Fitting a nanobody to a Saccharopolyspora lipoprotein

The site on this Saccharopolyspora lipoprotein poses a problem of mixed chemistry. Its strands and loops set hydrophobic side chains beside acids, amides and hydroxyls, and a binder has to cover the former without stripping water from the latter and leaving them unpaired.

The target sequence is: MANFDPCTALSAEQLQAQGVEAPGAPVDQGVGEVGCDFDSEDLVLTLLKADGRDLSYWEGRRNNFDKFENNQVASRRGISGVAAGGMGQGVCRQIVEAGGGSVIAQVTYSSDQIQGNDPCAKALEIAQQIEPKLPK

The binder is a nanobody (VHH) that starts as: QVQLVESGGGLVQAGGSLRLSCAASRSFFVILTMGWYRQAPGKQRELVADITYGGNTKYADSVKGRFTIARDNAKNTAYLQMNSLKPEDTAVYYCNAIDSSRPFEGLWGQGTQVTVSS

Backbone model:
């Protein structure tokens, strides 16, 4: 995953279509996830790469999720997940297997934008857009 | 970034009460979980209690019936009411909060000393 850069994975046009603004701000969580935040008034899109954290890493942490559903992003295995305590609170991440690890598209709505918005559907759509740029 | 401001610790006699507070700064996001962990000298940090935005609570077995956690979502503030305190409750108590943008990573307060004398 050295050649995958979360901050440049989507064009400015793609970001705008998803309701967020370019450029992103780099993030390093100190826990093996690094990436980029893209803001708006309504939501933040967080794209992360997690080297060495393949889907078995996430399977071992099912107890940390209120929702954990296996799915696919193009031909890649994926997980649609909501962290424990997060159901109905405007957050969801789509995890995608890539390059011996994973890439994560996380959508987080502001507290006043939760009603009427599906963060899991949006995270999946964004993951589908970044998939062509992911390493095998 | 969310900032945590803790208050309410101190020295108390066994059988007494203390109330801890933890206020999170204004956040664009929901604060999913707020709670306390404690660490006594020579021991690992352990969960004391936490509470979700929706009001679901968890407690360590050692504090059930004596401690009550609550939160005021409008103020992003959690409160831990500690009654019937025992010398074994002596520890540094750390506020922990999880916002929705970082749901697998806790934010930690600086810790507050609670000392229960016999």
């Amino acid at each position: 995953m050295a050649n995958f850069d979360p901050c440049t994975a989507l064009s400015a046009e793609q970001l705008q279509a998803q309701g967020v603004e370019a450029p992103g701000a780099p993030v390093d969580q100190g826990v093996g996830e690094v990436g980029c935040d893209f803001d708006s008034e309504d939501l933040v899109l967080t794209l992360l790469k997690a080297d060495g954290r393949d889907l078995s890493y996430w399977e071992g942490r099912r107890n940390n999720f209120d929702k954990f559903e296996n799915n696919q992003v193009a031909s890649r295995r994926g997980i649609s997940g909501v962290a424990a305590g997060g159901m109905g609170q405007g957050v969801c991440r789509q995890i995608v297997e890539a390059g011996g690890g994973s890439v994560i598209a996380q959508v987080t709505y502001s507290s006043d934008q939760i009603q009427g918005n599906d963060p899991c559907a949006k995270a999946l759509e964004i993951a589908q857009q970044i998939e062509p740029k992911l390493p095998k | 970034q969310v900032q945590l401001v803790e208050s309410g610790g101190g020295l108390v006699q066994a059988g007494g009460s203390l109330r801890l507070s933890c206020a999170a700064s204004r956040s664009f996001f929901v604060i999913l979980t707020m709670g306390w962990y404690r660490q006594a000298p020579g021991k690992q940090r352990e969960l004391v209690a936490d509470i979700t935005y929706g009001g679901n609570t968890k407690y360590a077995d050692s504090v059930k019936g004596r401690f009550t956690i609550a939160r005021d979502n409008a103020k992003n503030t959690a409160y831990l009411q500690m009654n019937s305190l025992k010398p074994e409750d002596t520890a540094v108590y750390y506020c922990n909060a999880i916002d929705s943008s970082r749901p697998f990573e806790g934010l930690w307060g600086q810790g507050t000393q609670v000392t229960v004398s016999s």

Every structure and outcome here reflects a computer model's view of the interface, and none is a laboratory measurement. Residues are numbered sequentially along each chain, without an antibody numbering scheme. Each design carries one mutation in the binder and is compared with the parent, meaning the best design so far.

Ser100, in the binder's CDR3 loop, rests against target Val91. Does Ser100→Asn cost us anything in binding? No, predicted binding holds about level. Asparagine keeps the Val91 contact, touches target Thr108 and hydrogen-bonds to the backbone of target Gln89. The added contacts bring no clear advantage, so the parent keeps serine.

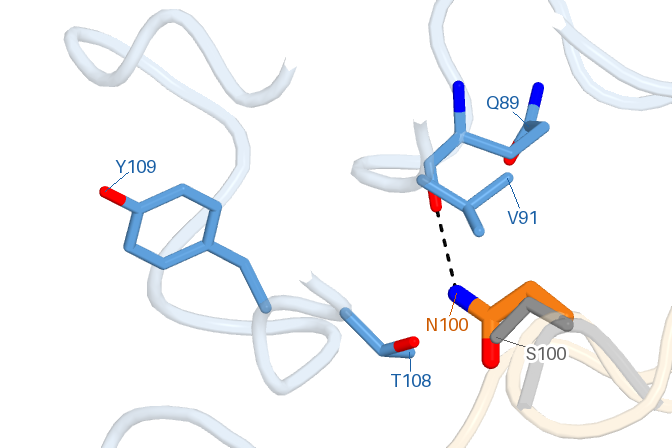
Ser100→Asn beside target Gln89, Val91 and Thr108, with the old side chain in grey, the new one in orange and target residues in blue. Here and below, any dashes link polar atoms that lie close in one sampled model; the discussion ignores those that don't recur across predictions.

Phe104, also in CDR3, lies against target Asn64, Phe65, Ala83 and Arg93. Would you expect Phe104→Tyr to destabilise the complex? Yes, the complex is predicted to be less stable, and the binder can no longer be placed with confidence. Tyrosine adds only a hydroxyl, which may find neither room nor a polar partner here.

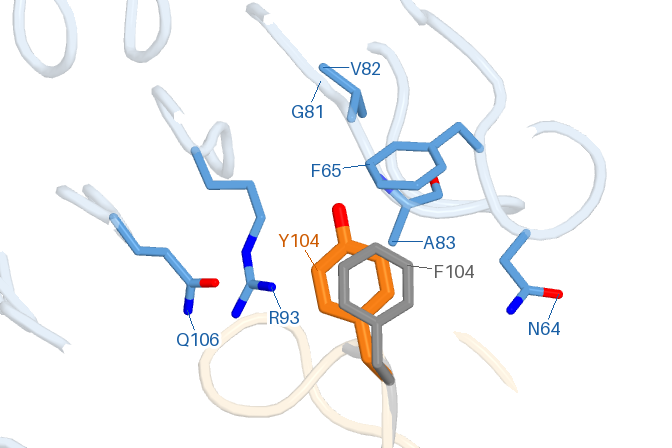
Phe104→Tyr among target Asn64, Phe65, Ala83 and Arg93.

Phe104→Gly removes the side chain from that same patch. Would you keep this design or drop it? Drop it; predicted binding suffers badly. No reliable pose emerges, but losing the ring's packing while making the loop more flexible is a plausible cause.

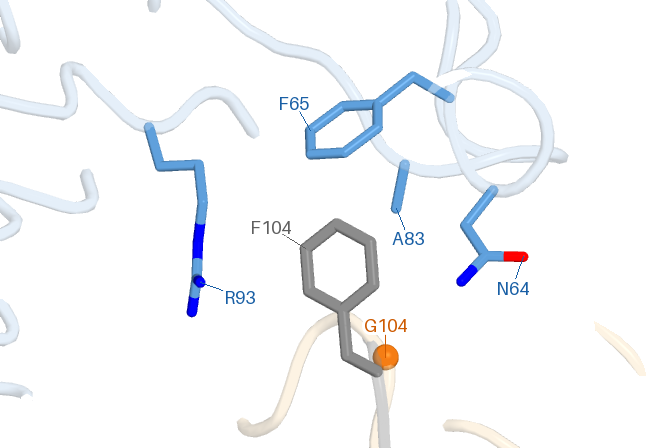
Phe104→Gly laid onto the parent's pose, with target Asn64, Phe65, Ala83 and Arg93.

Next door, binder Pro103 touches target Ala83 and Gln106. Does Pro103→Leu cost us any binding? Yes, the computed loss is large, and the binder's position becomes uncertain. Proline restricts the backbone, so it may hold CDR3 in a shape that leucine does not maintain.

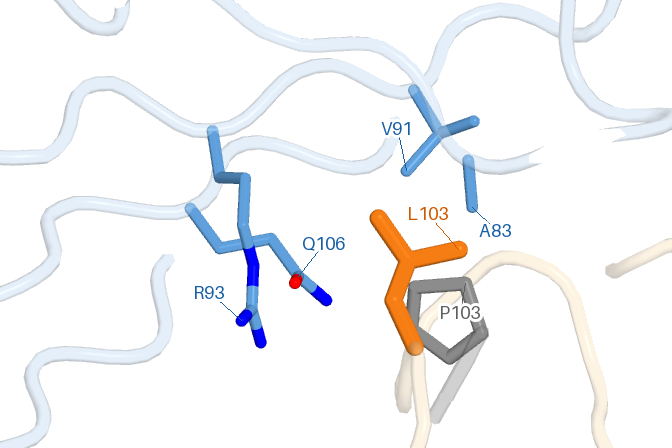
Pro103→Leu with target Ala83, Val91, Arg93 and Gln106.

Glu105 in CDR3 sits against target Gln29. Would you expect Glu105→Gln to destabilise the complex? No, the complex is predicted to be more stable, and this design becomes the parent. Glutamine touches the same residue, so the contacts alone do not explain the gain. Removing a negative charge may ease the approach to a site rich in acidic residues.

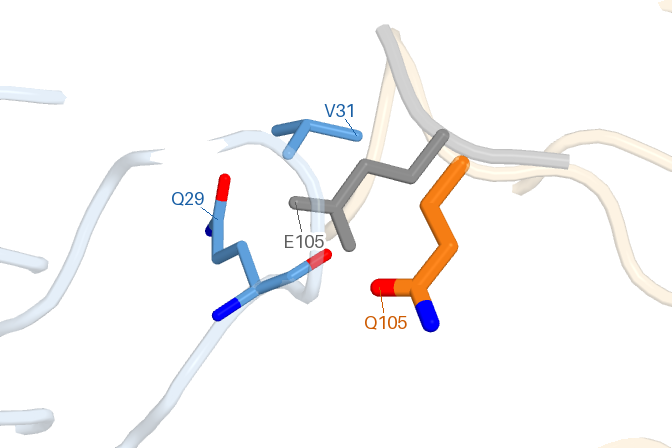
Glu105→Gln near target Gln29 and Val31.

In CDR1, the parent's Phe29 covers target Val44, Thr108 and Tyr109. Would you keep Phe29→Trp or drop it? Either would do; predicted binding hardly shifts, and phenylalanine stays. Tryptophan retains those contacts and reaches target Ser110. Elsewhere, the backbone of binder Ser100 gains a hydrogen bond to target Thr108, and binder Phe104 regains contact with target Asn64. The surface seems to accept either aromatic side chain without rewarding the larger one.

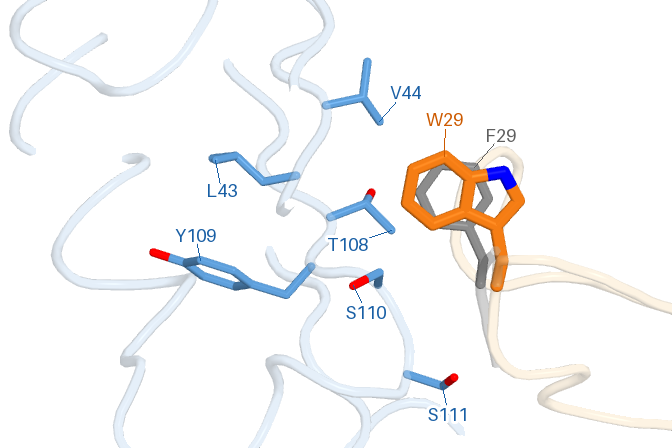
Phe29→Trp with target Val44, Thr108, Tyr109 and Ser110.

Arg102 in CDR3 forms a salt bridge with target Asp37 and leans on target Gln29. Does Arg102→Tyr cost us anything? Yes, modelled binding falls sharply. Tyrosine touches target Val27 and Gln29, but the salt bridge is gone. Binder Phe104 picks up target Asn64, while binder Thr52 leaves target Gly85. A neutral ring probably cannot make up for the lost charge pair.

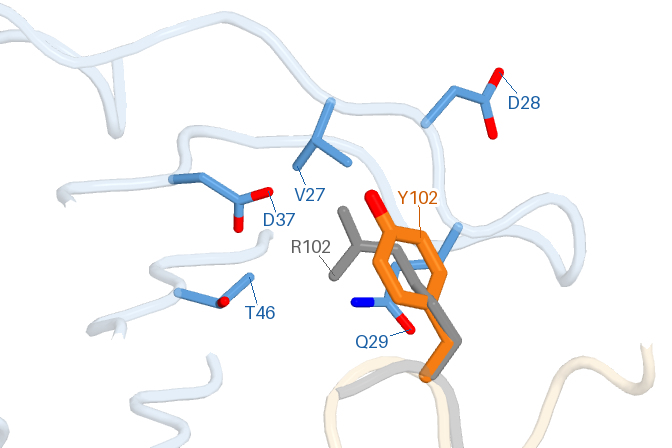
Arg102→Tyr with target Val27, Gln29 and Asp37.

Ser100→Thr adds a methyl group where the binder meets target Val91. Would you expect it to destabilise the complex? Yes, and severely, by the prediction, which yields no dependable pose. Threonine branches right beside the backbone and may crowd this spot or distort the loop.

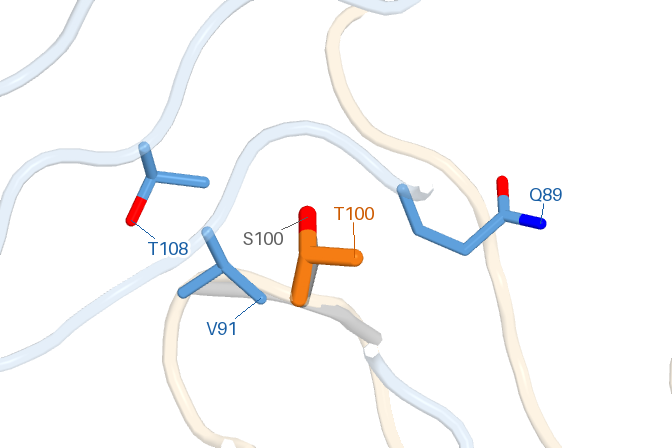
Ser100→Thr with target Gln89, Val91 and Thr108.

Val30 in CDR1 nestles against target Gln89 and Ser111. Would you keep Val30→Asp or drop it? Drop it; binding is expected to be much weaker. With no trustworthy pose to inspect, one possible reason is the cost of partly burying a carboxylate that has no positive partner.

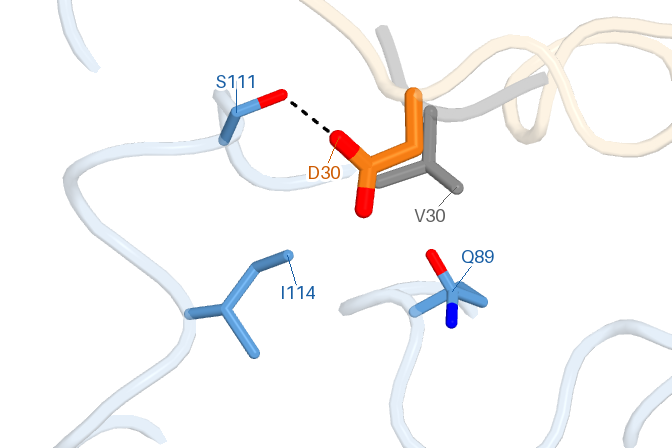
Val30→Asp with target Gln89, Ser111 and Ile114.

Binder Ser100 still touches target Val91, but the parent now carries Gln105. Does Ser100→Asn cost us binding in this setting? Yes, predicted binding drops steeply, and the binder finds no convincing placement. The same mutation is neutral alongside Glu105, and the contacts do not explain the difference. Tolerance in one parent need not carry over to another.

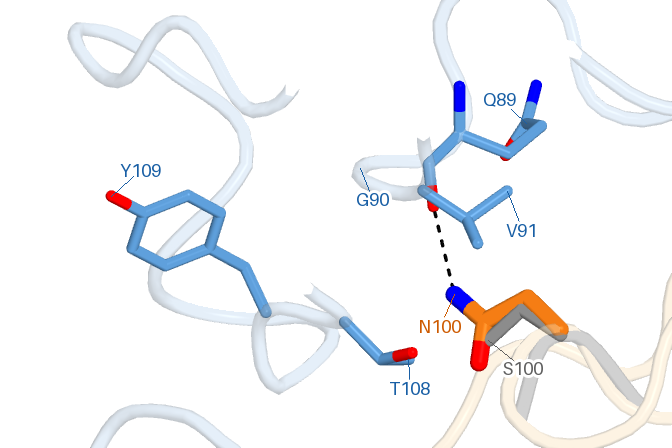
Ser100→Asn with target Gln89, Gly90, Val91 and Thr108.

In this parent, binder Phe104 contacts target Phe65, Ala83 and Arg93. Would you expect Phe104→Thr to destabilise the complex? Yes, the computed complex is far less stable, and its geometry is uncertain. Taken with tyrosine and glycine, threonine suggests that this patch prefers a large, wholly nonpolar side chain.

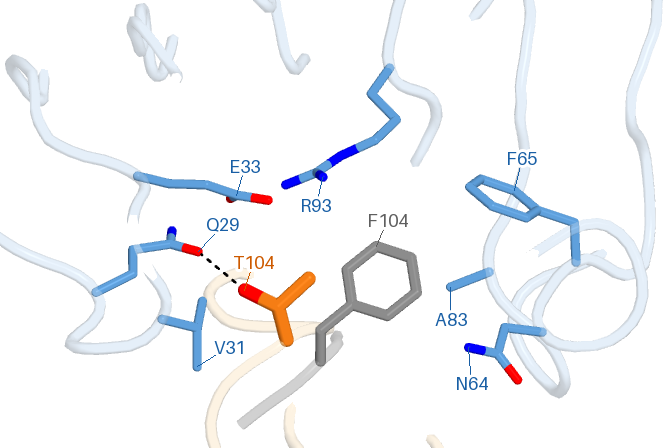
Phe104→Thr with target Asn64, Phe65, Ala83 and Arg93.

Ser100→Ile makes the binder's contact with target Val91 a hydrophobic side chain. Would you keep it or drop it? Drop it; predicted binding is far poorer, with no well-defined pose. Isoleucine branches as threonine does, so an awkward shape may outweigh any benefit of pairing it with valine.

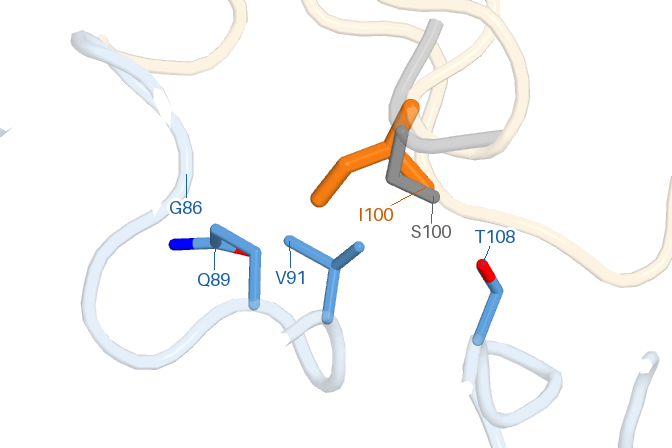
Ser100→Ile with target Gly86, Gln89, Val91 and Thr108.

Ser101 in CDR3 hydrogen-bonds through its backbone to target Gln106. Does Ser101→Leu cost us anything? No, it brings a large predicted gain, and this design becomes the parent. Leucine keeps the backbone bond and adds packing against target Val44. Binder Phe29 also reaches target Ser110, and the backbone of binder Ser100 bonds to target Thr108. Those last changes also accompany Phe29→Trp without benefit, so covering the hydrophobic valine is the likelier source of the gain.

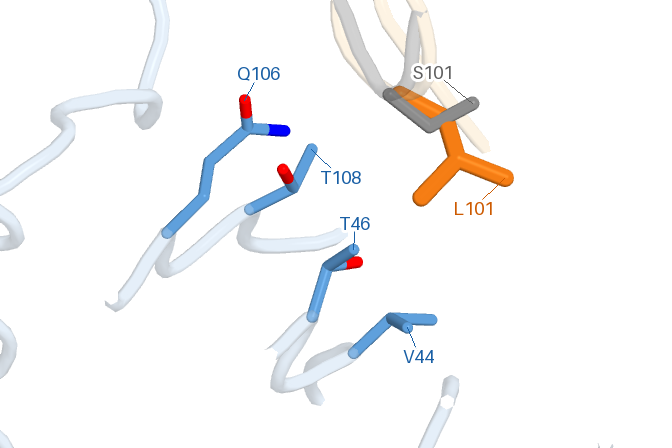
Ser101→Leu with target Val44, Thr46, Gln106 and Thr108.

Binder Arg102 remains paired with target Asp37. Would you expect Arg102→Phe to destabilise the complex? Yes, predicted stability falls a long way. The binder shifts, and phenylalanine lands against target Val31, Glu33 and Arg61. Binder Ser100 loses its bond to target Thr108, and binder Gln105 loses both packing and a hydrogen bond with target Gln29. As with tyrosine, the missing salt bridge is a likely cause.

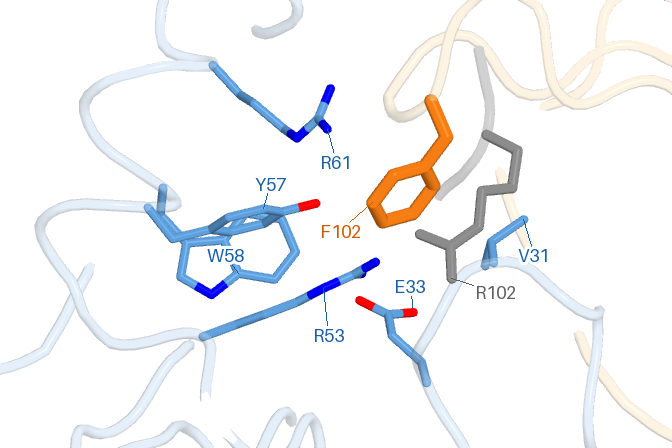
Arg102→Phe with the parent laid onto the new pose, near target Val31, Glu33 and Arg61.

With Gln105 and Leu101 in place, binder Pro103 still meets target Ala83 and Gln106. Would you keep Pro103→Leu here or drop it? Drop it; modelled binding suffers, though less than in the earlier parent. Leucine contacts target Ala83, Val91 and Arg93, while binder Phe104 loses its hold on target Phe65 and Ala83. Replacing proline appears to reshape the loop at the neighbouring ring's expense.

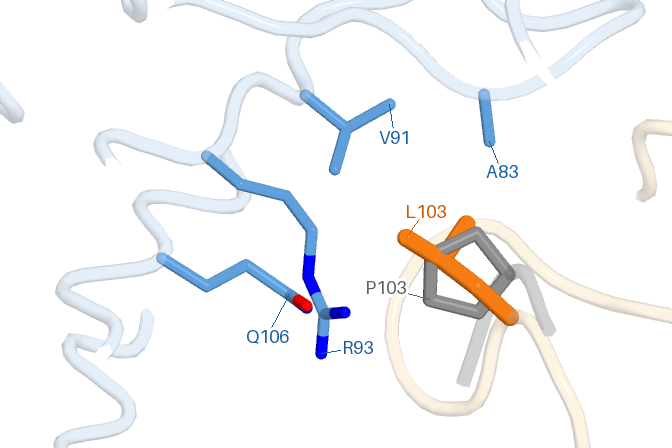
Pro103→Leu beside target Ala83, Val91, Arg93 and Gln106.

Binder Ser100 now touches target Val91 and bonds through its backbone to target Thr108. Does Ser100→Arg cost us binding? Yes, the predicted loss is heavy, and the complex has no reliable arrangement. A long, charged side chain is probably too much for this space.

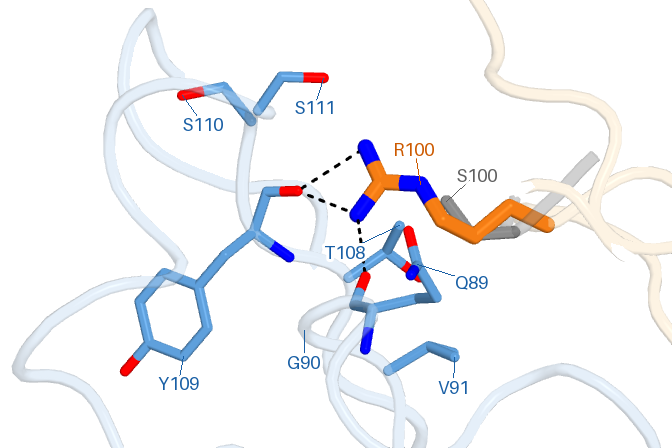
Ser100→Arg with target Gln89, Val91, Thr108 and Tyr109.

Phe28 in CDR1 holds target Ser111 through backbone hydrogen bonds. Would you expect Phe28→Arg to destabilise the complex? No, the prediction is a more stable complex, and this design becomes the parent. Arginine keeps those bonds and forms a salt bridge with target Asp39. It also hydrogen-bonds to target Ser110 and to the backbone of target Ser40 and Glu41. This acidic edge probably suits a positive hydrogen-bond donor better than a nonpolar ring.

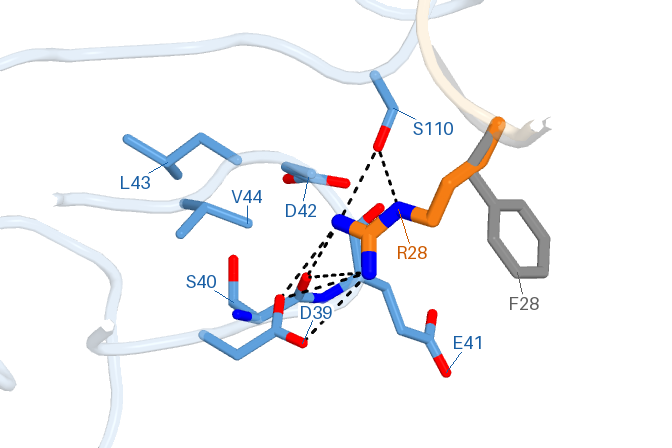
Phe28→Arg with target Asp39, Ser40, Glu41 and Ser110.

Ser100→Ala takes the hydroxyl off the binder residue that meets target Val91 and Thr108. Would you keep it or drop it? Either way, predicted binding is about the same, and serine stays. Alanine still touches Val91, although the backbone bond to Thr108 is absent. Small size seems to matter more here than the hydroxyl.

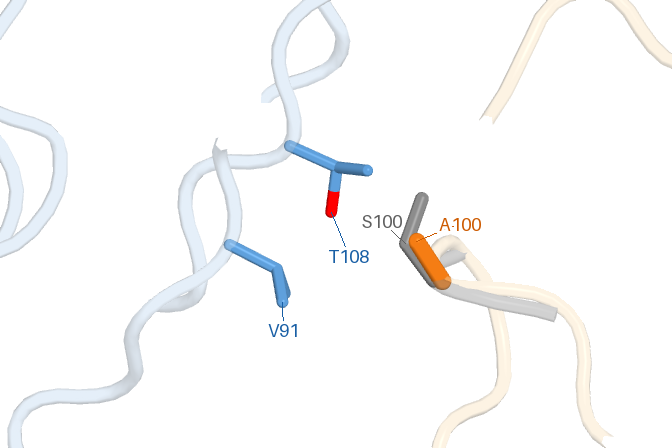
Ser100→Ala with target Val91 and Thr108.

The best design overall carries Phe28→Arg, Ser101→Leu and Glu105→Gln. It is predicted to bind far better than the start, and its interface is modelled with confidence.

Its sequence is: QVQLVESGGGLVQAGGSLRLSCAASRSRFVILTMGWYRQAPGKQRELVADITYGGNTKYADSVKGRFTIARDNAKNTAYLQMNSLKPEDTAVYYCNAIDSLRPFQGLWGQGTQVTVSS

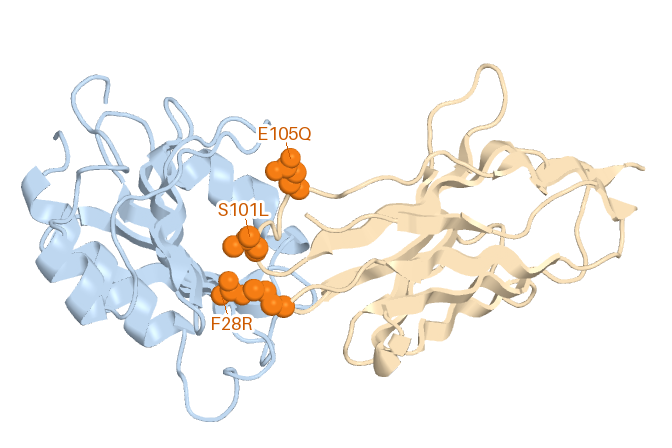
The whole final complex, with the target in pale blue, the binder in pale orange and the side chains that differ from the start as orange spheres.

The predictions favour a binder that meets this target's acids with positive charge: Arg28 in CDR1 for target Asp39, and Arg102 in CDR3 for target Asp37. They also favour nonpolar packing, with binder Leu101 and an aromatic residue at position 29 over target Val44 and Thr108, and binder Phe104 against target Phe65, Ala83 and Arg93. In supporting roles on the binder, they prefer proline at 103, valine at 30, neutral glutamine at 105, and a small serine or alanine at 100.

The same predictions argue against acidic side chains at binder positions 30 and 105, aromatic rings in place of Arg102, leucine in place of Pro103, and smaller or more polar substitutes for Phe104. At position 100, branched or long side chains are best avoided, and even asparagine is unreliable.